# Fitting a nanobody to a bacterial DUF4258 protein

The surface this nanobody covers on its target, a bacterial DUF4258 domain-containing protein, takes in the end of a helix, several strands and their adjoining loops. It mixes aliphatic side chains and prolines with charged residues of both signs.

Target sequence: MARRHINEFEVAEVLRSPEQILPVREGRVVYQSRVKVKGLRRTYLIRVFVDIDRDPPEVVTVYRTSKVKKYWRE

Starting nanobody: EVQLVESGGGLVQPGGSLTLSCAASGSLSGFFLLAWYRQAPGKKRELVAGISRGGVTVYMDSVKGRFTISRDNAKNSVYLQMNSLRAEDTAVYYCAAMALDLTLQRYWGQGTLVTVSS

Computed backbone of the complex, before any changes:
Amino acid sequence: MARRHINEFEVAEVLRSPEQILPVREGRVVYQSRVKVKGLRRTYLIRVFVDIDRDPPEVVTVYRTSKVKKYWRE
Amino acid sequence: EVQLVESGGGLVQPGGSLTLSCAASGSLSGFFLLAWYRQAPGKKRELVAGISRGGVTVYMDSVKGRFTISRDNAKNSVYLQMNSLRAEDTAVYYCAAMALDLTLQRYWGQGTLVTVSS
């Protein structure tokens, strides 16, 4: 999965208005939202991983994936 | 520049309930996550529950189904309803607010003690 082409605006929007926030492990959560990319007919999931037990909190990994059903919680 | 003040802690029997409150000195609308953390003696401070600006919630597994986080933006307040309390829930509980900016700043309250007698 490629992490390329996710800019700071996209990260900020997911953090501002996440569709889901899920625990990943002790001290780490993922903010995630489904998005449609202009010019493409498919939906992606942007996942923003944040270490919330650090002071200050840190974004540690961001990626976009087409495998939405794999990570989406019903 | 927000100050957070927790209240509602105390001594409670196992199986009991408490509501924790966190009052902010200003608007909470700019924070991307409002959260409760806890720290038991000799342990690291850990996330208990969080709530986003839009009401999306996250809970640690050990409290899911027993604790409910909520927010009231008109009162600049965050709440934690704790039910079915257990001895292992004994800790100092901290309110936190995380600002959306380039540095991801976090503000802490001073904490409120919850003791669940065994």
């Amino acid at each position: 999965m490629a992490r390329r082409h996710i800019n700071e605006f996209e990260v900020a929007e997911v953090l501002r208005s996440p569709e889901q926030i899920l625990p990943v492990r002790e001290g780490r959560v993922v903010y995630q939202s489904r998005v449609k990319v202009k010019g493409l007919r498919r939906t992606y999931l942007i996942r923003v991983f944040v270490d919330i037990d650090r002071d200050p909190p840190e974004v540690v990994t961001v990626y976009r994936t087409s495998k939405v059903k794999k990570y989406w919680r019903e | 520049e927000v100050q957070l003040v927790e209240s509602g802690g105390g001594l409670v029997q196992p199986g009991g309930s408490l509501t924790l409150s966190c009052a902010a000195s200003g608007s909470l609308s700019g924070f991307f996550l409002l959260a409760w953390y806890r720290q038991a003696p000799g342990k690291k401070r850990e996330l208990v529950a969080g709530i986003s600006r839009g009401g999306v919630t996250v809970y640690m597994d050990s409290v899911k189904g027993r604790f409910t986080i909520s927010r009231d933006n008109a009162k600049n307040s965050v709440y934690l309803q704790m039910n079915s309390l257990r001895a292992e829930d004994t800790a100092v509980y901290y309110c936190a607010a995380m600002a959306l900016d380039l540095t991801l700043q976090r503000y802490w309250g001073q904490g409120t003690l919850v003791t669940v007698s065994s």

Numbering is sequential along each chain and follows no antibody scheme. Nothing here is measured; every structure and outcome is a prediction. Each step edits the working design, the best one so far.

## Step 1

The binder edits are phenylalanine 32 to leucine and leucine 34 to isoleucine in CDR1, with valine 58 to isoleucine in CDR2. The starting design has no reliable pose, so its contacts are unknown. The prediction classes the mutant as affinity-reducing. It cannot be placed reliably either.

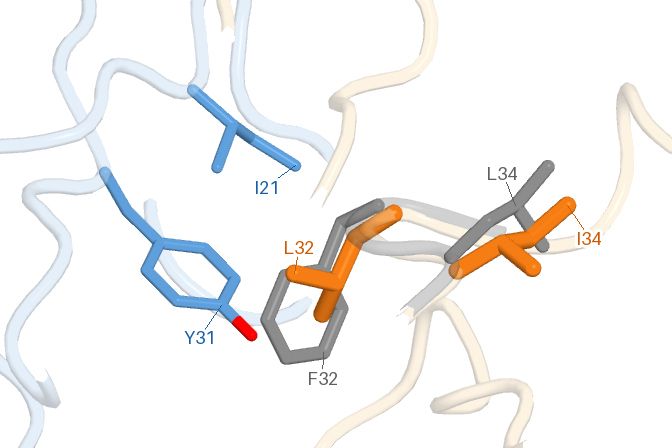
Phenylalanine 32 to leucine and leucine 34 to isoleucine, with the old binder overlaid on the new pose: old side chains gray, new ones orange, and target Ile21 and Tyr31 blue. Each close-up shows one of several predicted models, with close polar atoms joined by dashes; the text follows the consensus of the predictions, so the two can differ.

## Step 2

Next come serine 52 to aspartate in CDR2, and leucine 102 to phenylalanine and arginine 106 to serine in CDR3. Checked in silico, this looks like a downgrade. The binder becomes more negative, but no trustworthy interface links that to the result.

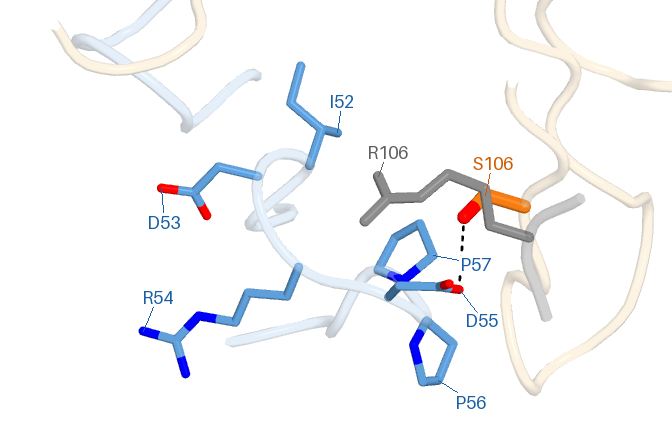
Arginine 106 to serine, with target residues Ile52 through Pro57.

## Step 3

Serine 52 to aspartate now joins threonine 57 to alanine in CDR2 and leucine 100 to tyrosine in CDR3. Against the working design, the computed result is worse. The pose remains uncertain.

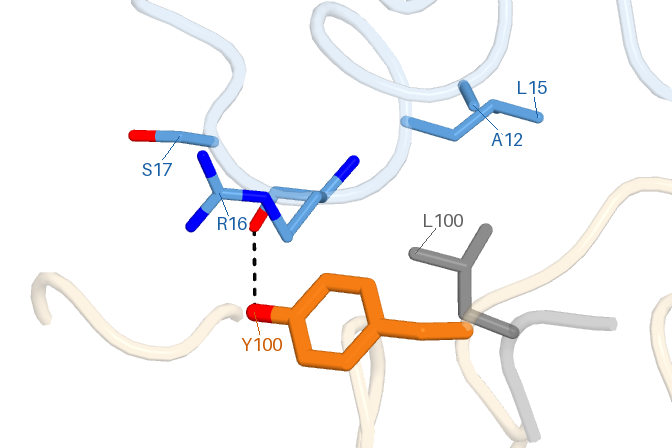
Leucine 100 to tyrosine, with target Ala12, Leu15, Arg16 and Ser17.

## Step 4

Valine 58 to isoleucine is tried alone, adding one carbon to a branched side chain. It is predicted to reduce affinity. There are no dependable contacts to say why.

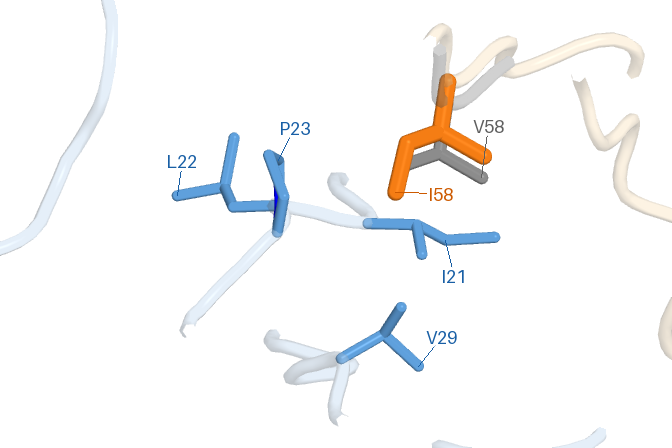
Valine 58 to isoleucine, with target Ile21, Leu22, Pro23 and Val29.

## Step 5

Three edits add aromatic bulk: serine 52 to phenylalanine and tyrosine 59 to tryptophan in CDR2, and threonine 103 to tryptophan in CDR3. In the model, this looks like a poorer binder. The larger rings do not settle the pose.

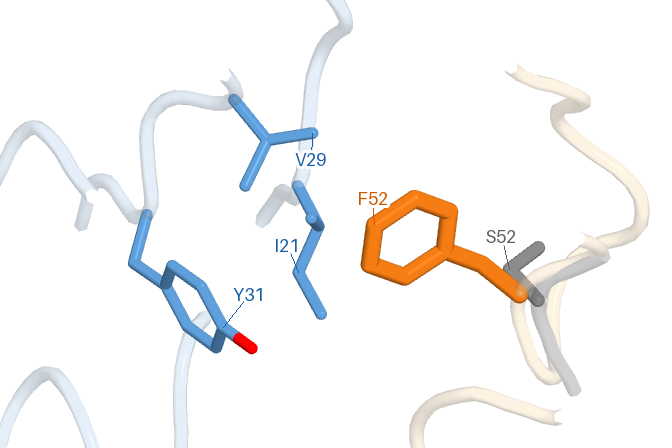
Serine 52 to phenylalanine, with target Ile21, Val29 and Tyr31 and the old binder overlaid on the new pose.

## Step 6

Each CDR takes one aliphatic edit: leucine 33 to isoleucine, threonine 57 to leucine and leucine 100 to isoleucine. The variant computes as worse than the working design. Its placement is again unresolved.

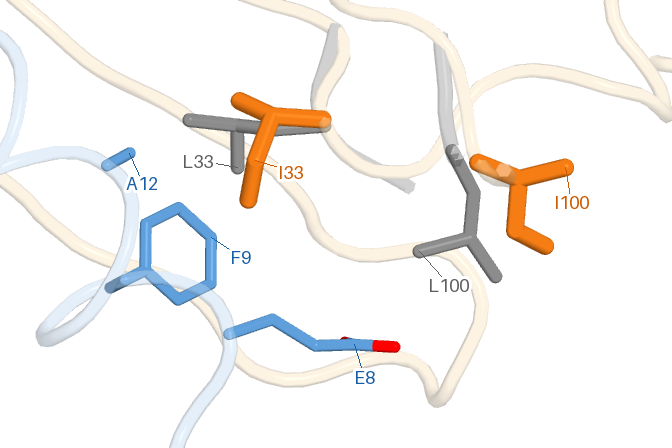
Leucines 100 and 33 to isoleucine, with target Glu8, Phe9 and Ala12 and the old binder overlaid on the new pose.

## Step 7

This step combines phenylalanine 32 to tyrosine, valine 58 to leucine and arginine 106 to tyrosine. The predicted effect is reduced affinity. Adding a hydroxyl in CDR1 and trading a charge for a ring in CDR3 yields no convincing interface.

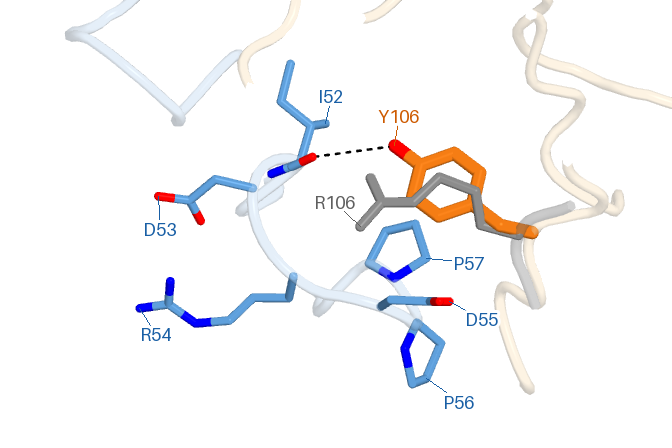
Arginine 106 to tyrosine, with target residues Ile52 through Pro57.

## Step 8

The same positions take phenylalanine 32 to isoleucine, valine 58 to isoleucine and arginine 106 to alanine. In silico, it looks like a downgrade. No reliable pose emerges, and the starting sequence remains the working design.

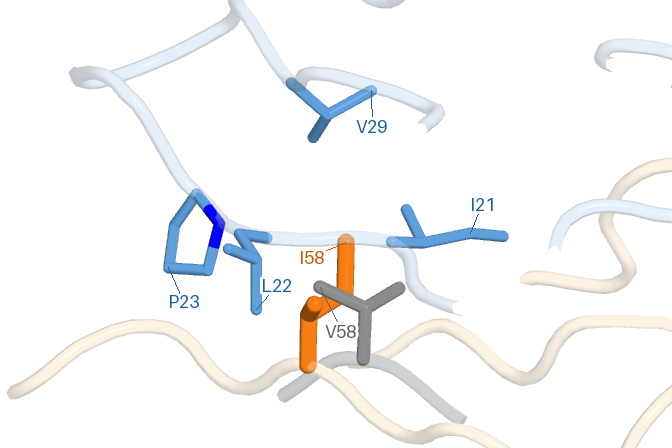
Valine 58 to isoleucine, with target Ile21, Leu22, Pro23 and Val29.

## Step 9

Phenylalanine 32 to isoleucine now accompanies leucine 34 to threonine in CDR1 and glutamine 105 to lysine in CDR3. Against the working design, the prediction is far better, and all three edits are carried forward.

The nanobody now has a well-defined pose. Its Ile32 rests against Leu15 and Arg16 of the target helix, its Thr34 makes no consistent target contact, and its Lys105 just grazes target Pro56. A compact branched side chain plausibly suits that helix, but Ile32 is also present in step 8, so it does not guarantee a gain. Thr34 might act indirectly through loop shape; no single edit can take the credit.

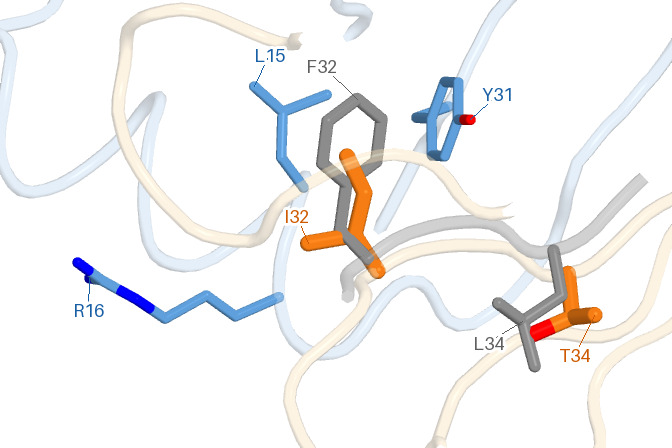
Phenylalanine 32 to isoleucine and leucine 34 to threonine, with target Leu15, Arg16 and Tyr31.

## Step 10

The edits are valine 58 to glycine, leucine 100 to proline and arginine 106 to isoleucine. In the working design, Val58 lies against target Ile21 and Leu22, and Leu100 against target Arg16. Arg106 reaches the target loop, hydrogen-bonding to the backbone of Ile52 and Arg54, forming a salt bridge with Asp55 and leaning on Pro57.

The mutant is predicted to be strongly affinity-reducing, and the defined pose is lost. Any edit could contribute: glycine removes a packing side chain, proline constrains the backbone, and isoleucine cannot replace arginine's polar bonds.

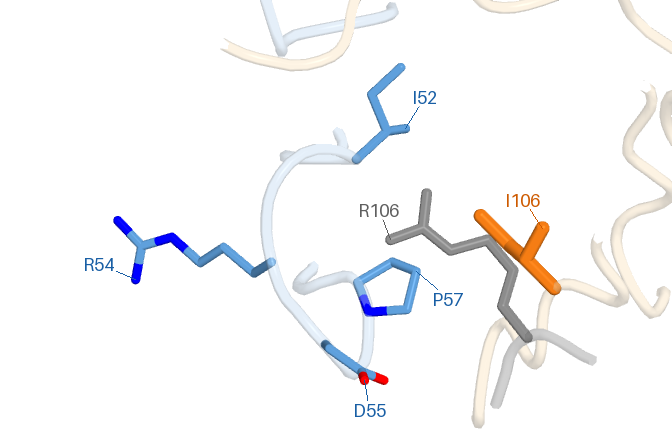
Arginine 106 to isoleucine, with target Ile52, Arg54, Asp55 and Pro57.

## Step 11

Here the edits are leucine 33 to tyrosine, serine 52 to threonine and valine 58 to leucine. Binder Leu33 only brushes target Ile21 and Tyr31, Ser52 sits against target Pro18, and Val58 covers target Ile21 and Leu22.

Checked computationally, this looks like a severe downgrade, with no dependable pose. Leu58 keeps a pose in step 13, so crowding at binder position 33 or 52 is a reasonable but untested explanation.

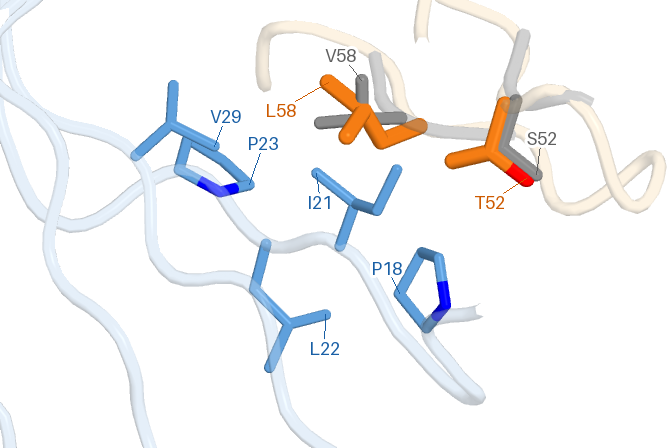
Valine 58 to leucine and serine 52 to threonine, overlaid on the earlier design's pose, with target Pro18, Ile21, Leu22, Pro23 and Val29.

## Step 12

Valine 58 to isoleucine returns alone, this time with the valine seated on target Ile21 and Leu22. The computed result is about equivalent to the working design, so valine stays. Isoleucine keeps both contacts and adds target Pro23 and Val29. Apparently valine already supplies the useful packing, and touching more residues adds little.

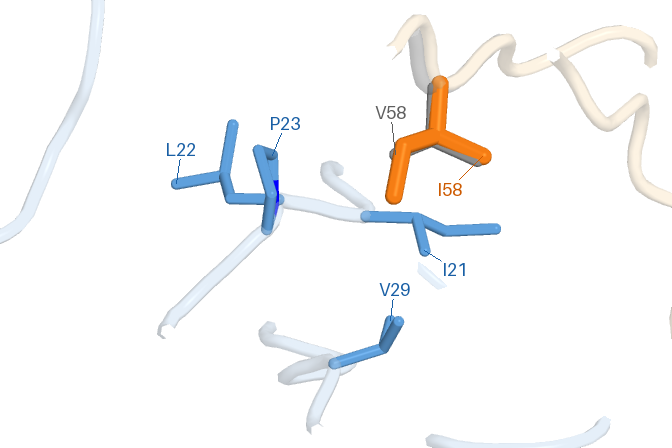
Valine 58 to isoleucine, with target Ile21, Leu22, Pro23 and Val29.

## Step 13

Valine 58 to leucine comes with tyrosine 59 to leucine and, in CDR3, methionine 98 to phenylalanine. The valine contacts target Ile21 and Leu22, the tyrosine skims target Pro23, and the methionine rests on target Pro57.

The prediction classes this mutant as affinity-reducing. Leu58 adds target Pro23, which Leu59 still skims and binder Met60 now contacts, while Phe98 meets target Ile52 and Pro57. These added contacts do not explain the loss.

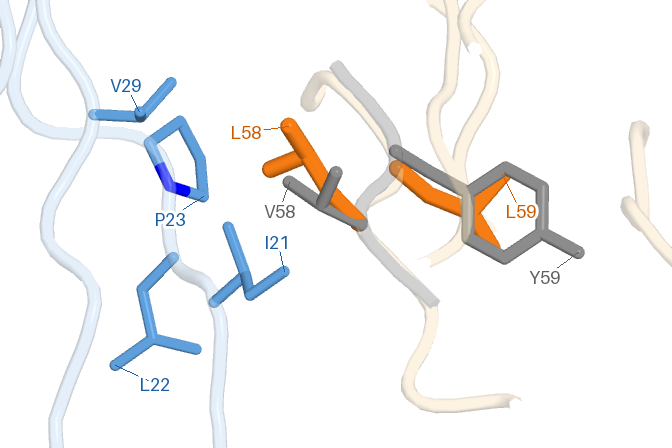
Valine 58 and tyrosine 59 to leucine, with target Ile21, Leu22, Pro23 and Val29.

## Step 14

Methionine 98 to glutamate puts an acid in place of the side chain resting on target Pro57. In silico it looks like a wash, and it is not kept. Glu98 only grazes target Tyr31 and Pro57. Binder Ile32 trades target Arg16 for Tyr31, and binder Leu102 picks up target Glu8. The methionine's packing seems dispensable, or these shifts offset its loss.

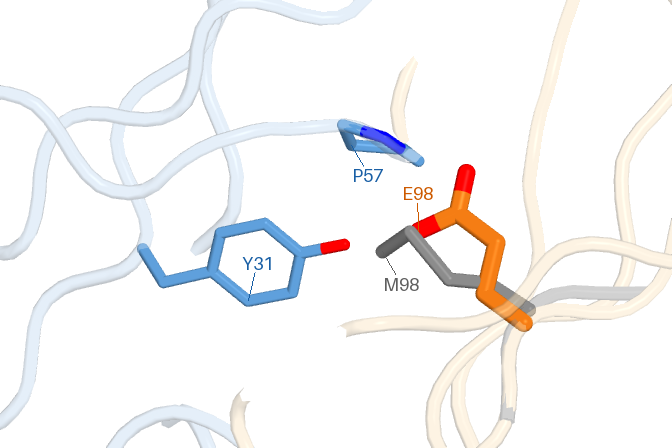
Methionine 98 to glutamate, with target Tyr31 and Pro57.

## Step 15

Methionine 98 to aspartate replaces the same neighbour of target Pro57 with a shorter acid. Against the working design it computes as better, and the edit is carried forward.

Asp98 makes only glancing contact with target Tyr31 and Pro57. Binder Val56 loses target Ile21, and binder Arg106 loses its hydrogen bond to the target Arg54 backbone and its salt bridge with Asp55. The contacts do not explain the gain. Since glutamate is roughly neutral in effect, charge alone is an unlikely cause; the shorter side chain may suit the conformation of CDR3.

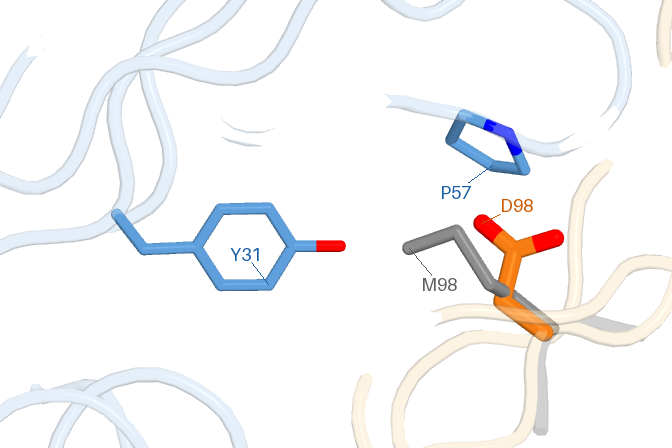
Methionine 98 to aspartate, with target Tyr31 and Pro57.

## Step 16

Leucine 100 to tyrosine alters a residue that lies against target Ala12, Leu15 and Arg16 and hydrogen-bonds through its backbone to Arg16. The mutant is predicted to be affinity-neutral, so leucine stays. Tyr100 keeps Ala12 and Leu15 but loses Arg16, while binder Leu104 gains target Val50 and Glu58. The losses and gains may roughly cancel.

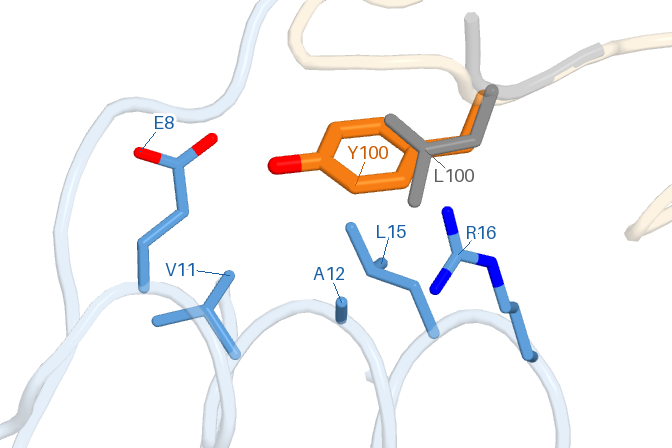
Leucine 100 to tyrosine, with target Glu8, Val11, Ala12, Leu15 and Arg16.

## What this target wants

The best design is that of step 15, predicted to be far better than the start. It carries phenylalanine 32 to isoleucine, leucine 34 to threonine, methionine 98 to aspartate and glutamine 105 to lysine.

Final nanobody: EVQLVESGGGLVQPGGSLTLSCAASGSLSGFILTAWYRQAPGKKRELVAGISRGGVTVYMDSVKGRFTISRDNAKNSVYLQMNSLRAEDTAVYYCAADALDLTLKRYWGQGTLVTVSS

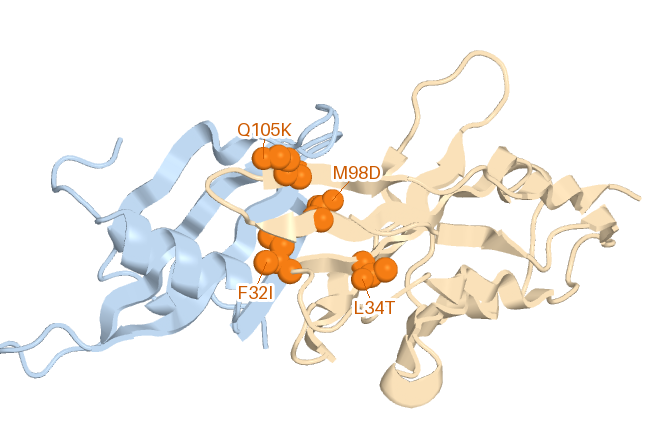
The final complex, with the target pale blue, the binder pale orange and side chains that differ from the start as orange spheres.

The predictions favor moderately sized hydrophobic side chains over the helix and strands. Binder Ile32 and Leu100 share target Leu15 and Arg16, Val58 covers target Ile21 and Leu22, and Val56 meets target Glu19 and Gln20, with the small Ser52 against target Pro18. Framework Leu47 and Met60 add packing against target Ile52 and Pro23, respectively.

At the target loop, the model favors hydrogen-bond donors: binder Arg106 to the backbone of target Ile52, and Trp108 to target Asp55. Arg106 and Leu104 also rest on target Pro57. Aspartate is the preferred residue tried at binder position 98, and Ile32, Thr34 and Lys105 are best kept together, since their effects are not separated.

The predictions argue most strongly against replacing binder Val58, Leu100 and Arg106 together with residues that give up their packing or polar bonds, and against enlarging positions 33, 52 and 58 together. Isoleucine at 58 and tyrosine at 100 are tolerated in the established pose, but their extra bulk brings no predicted gain.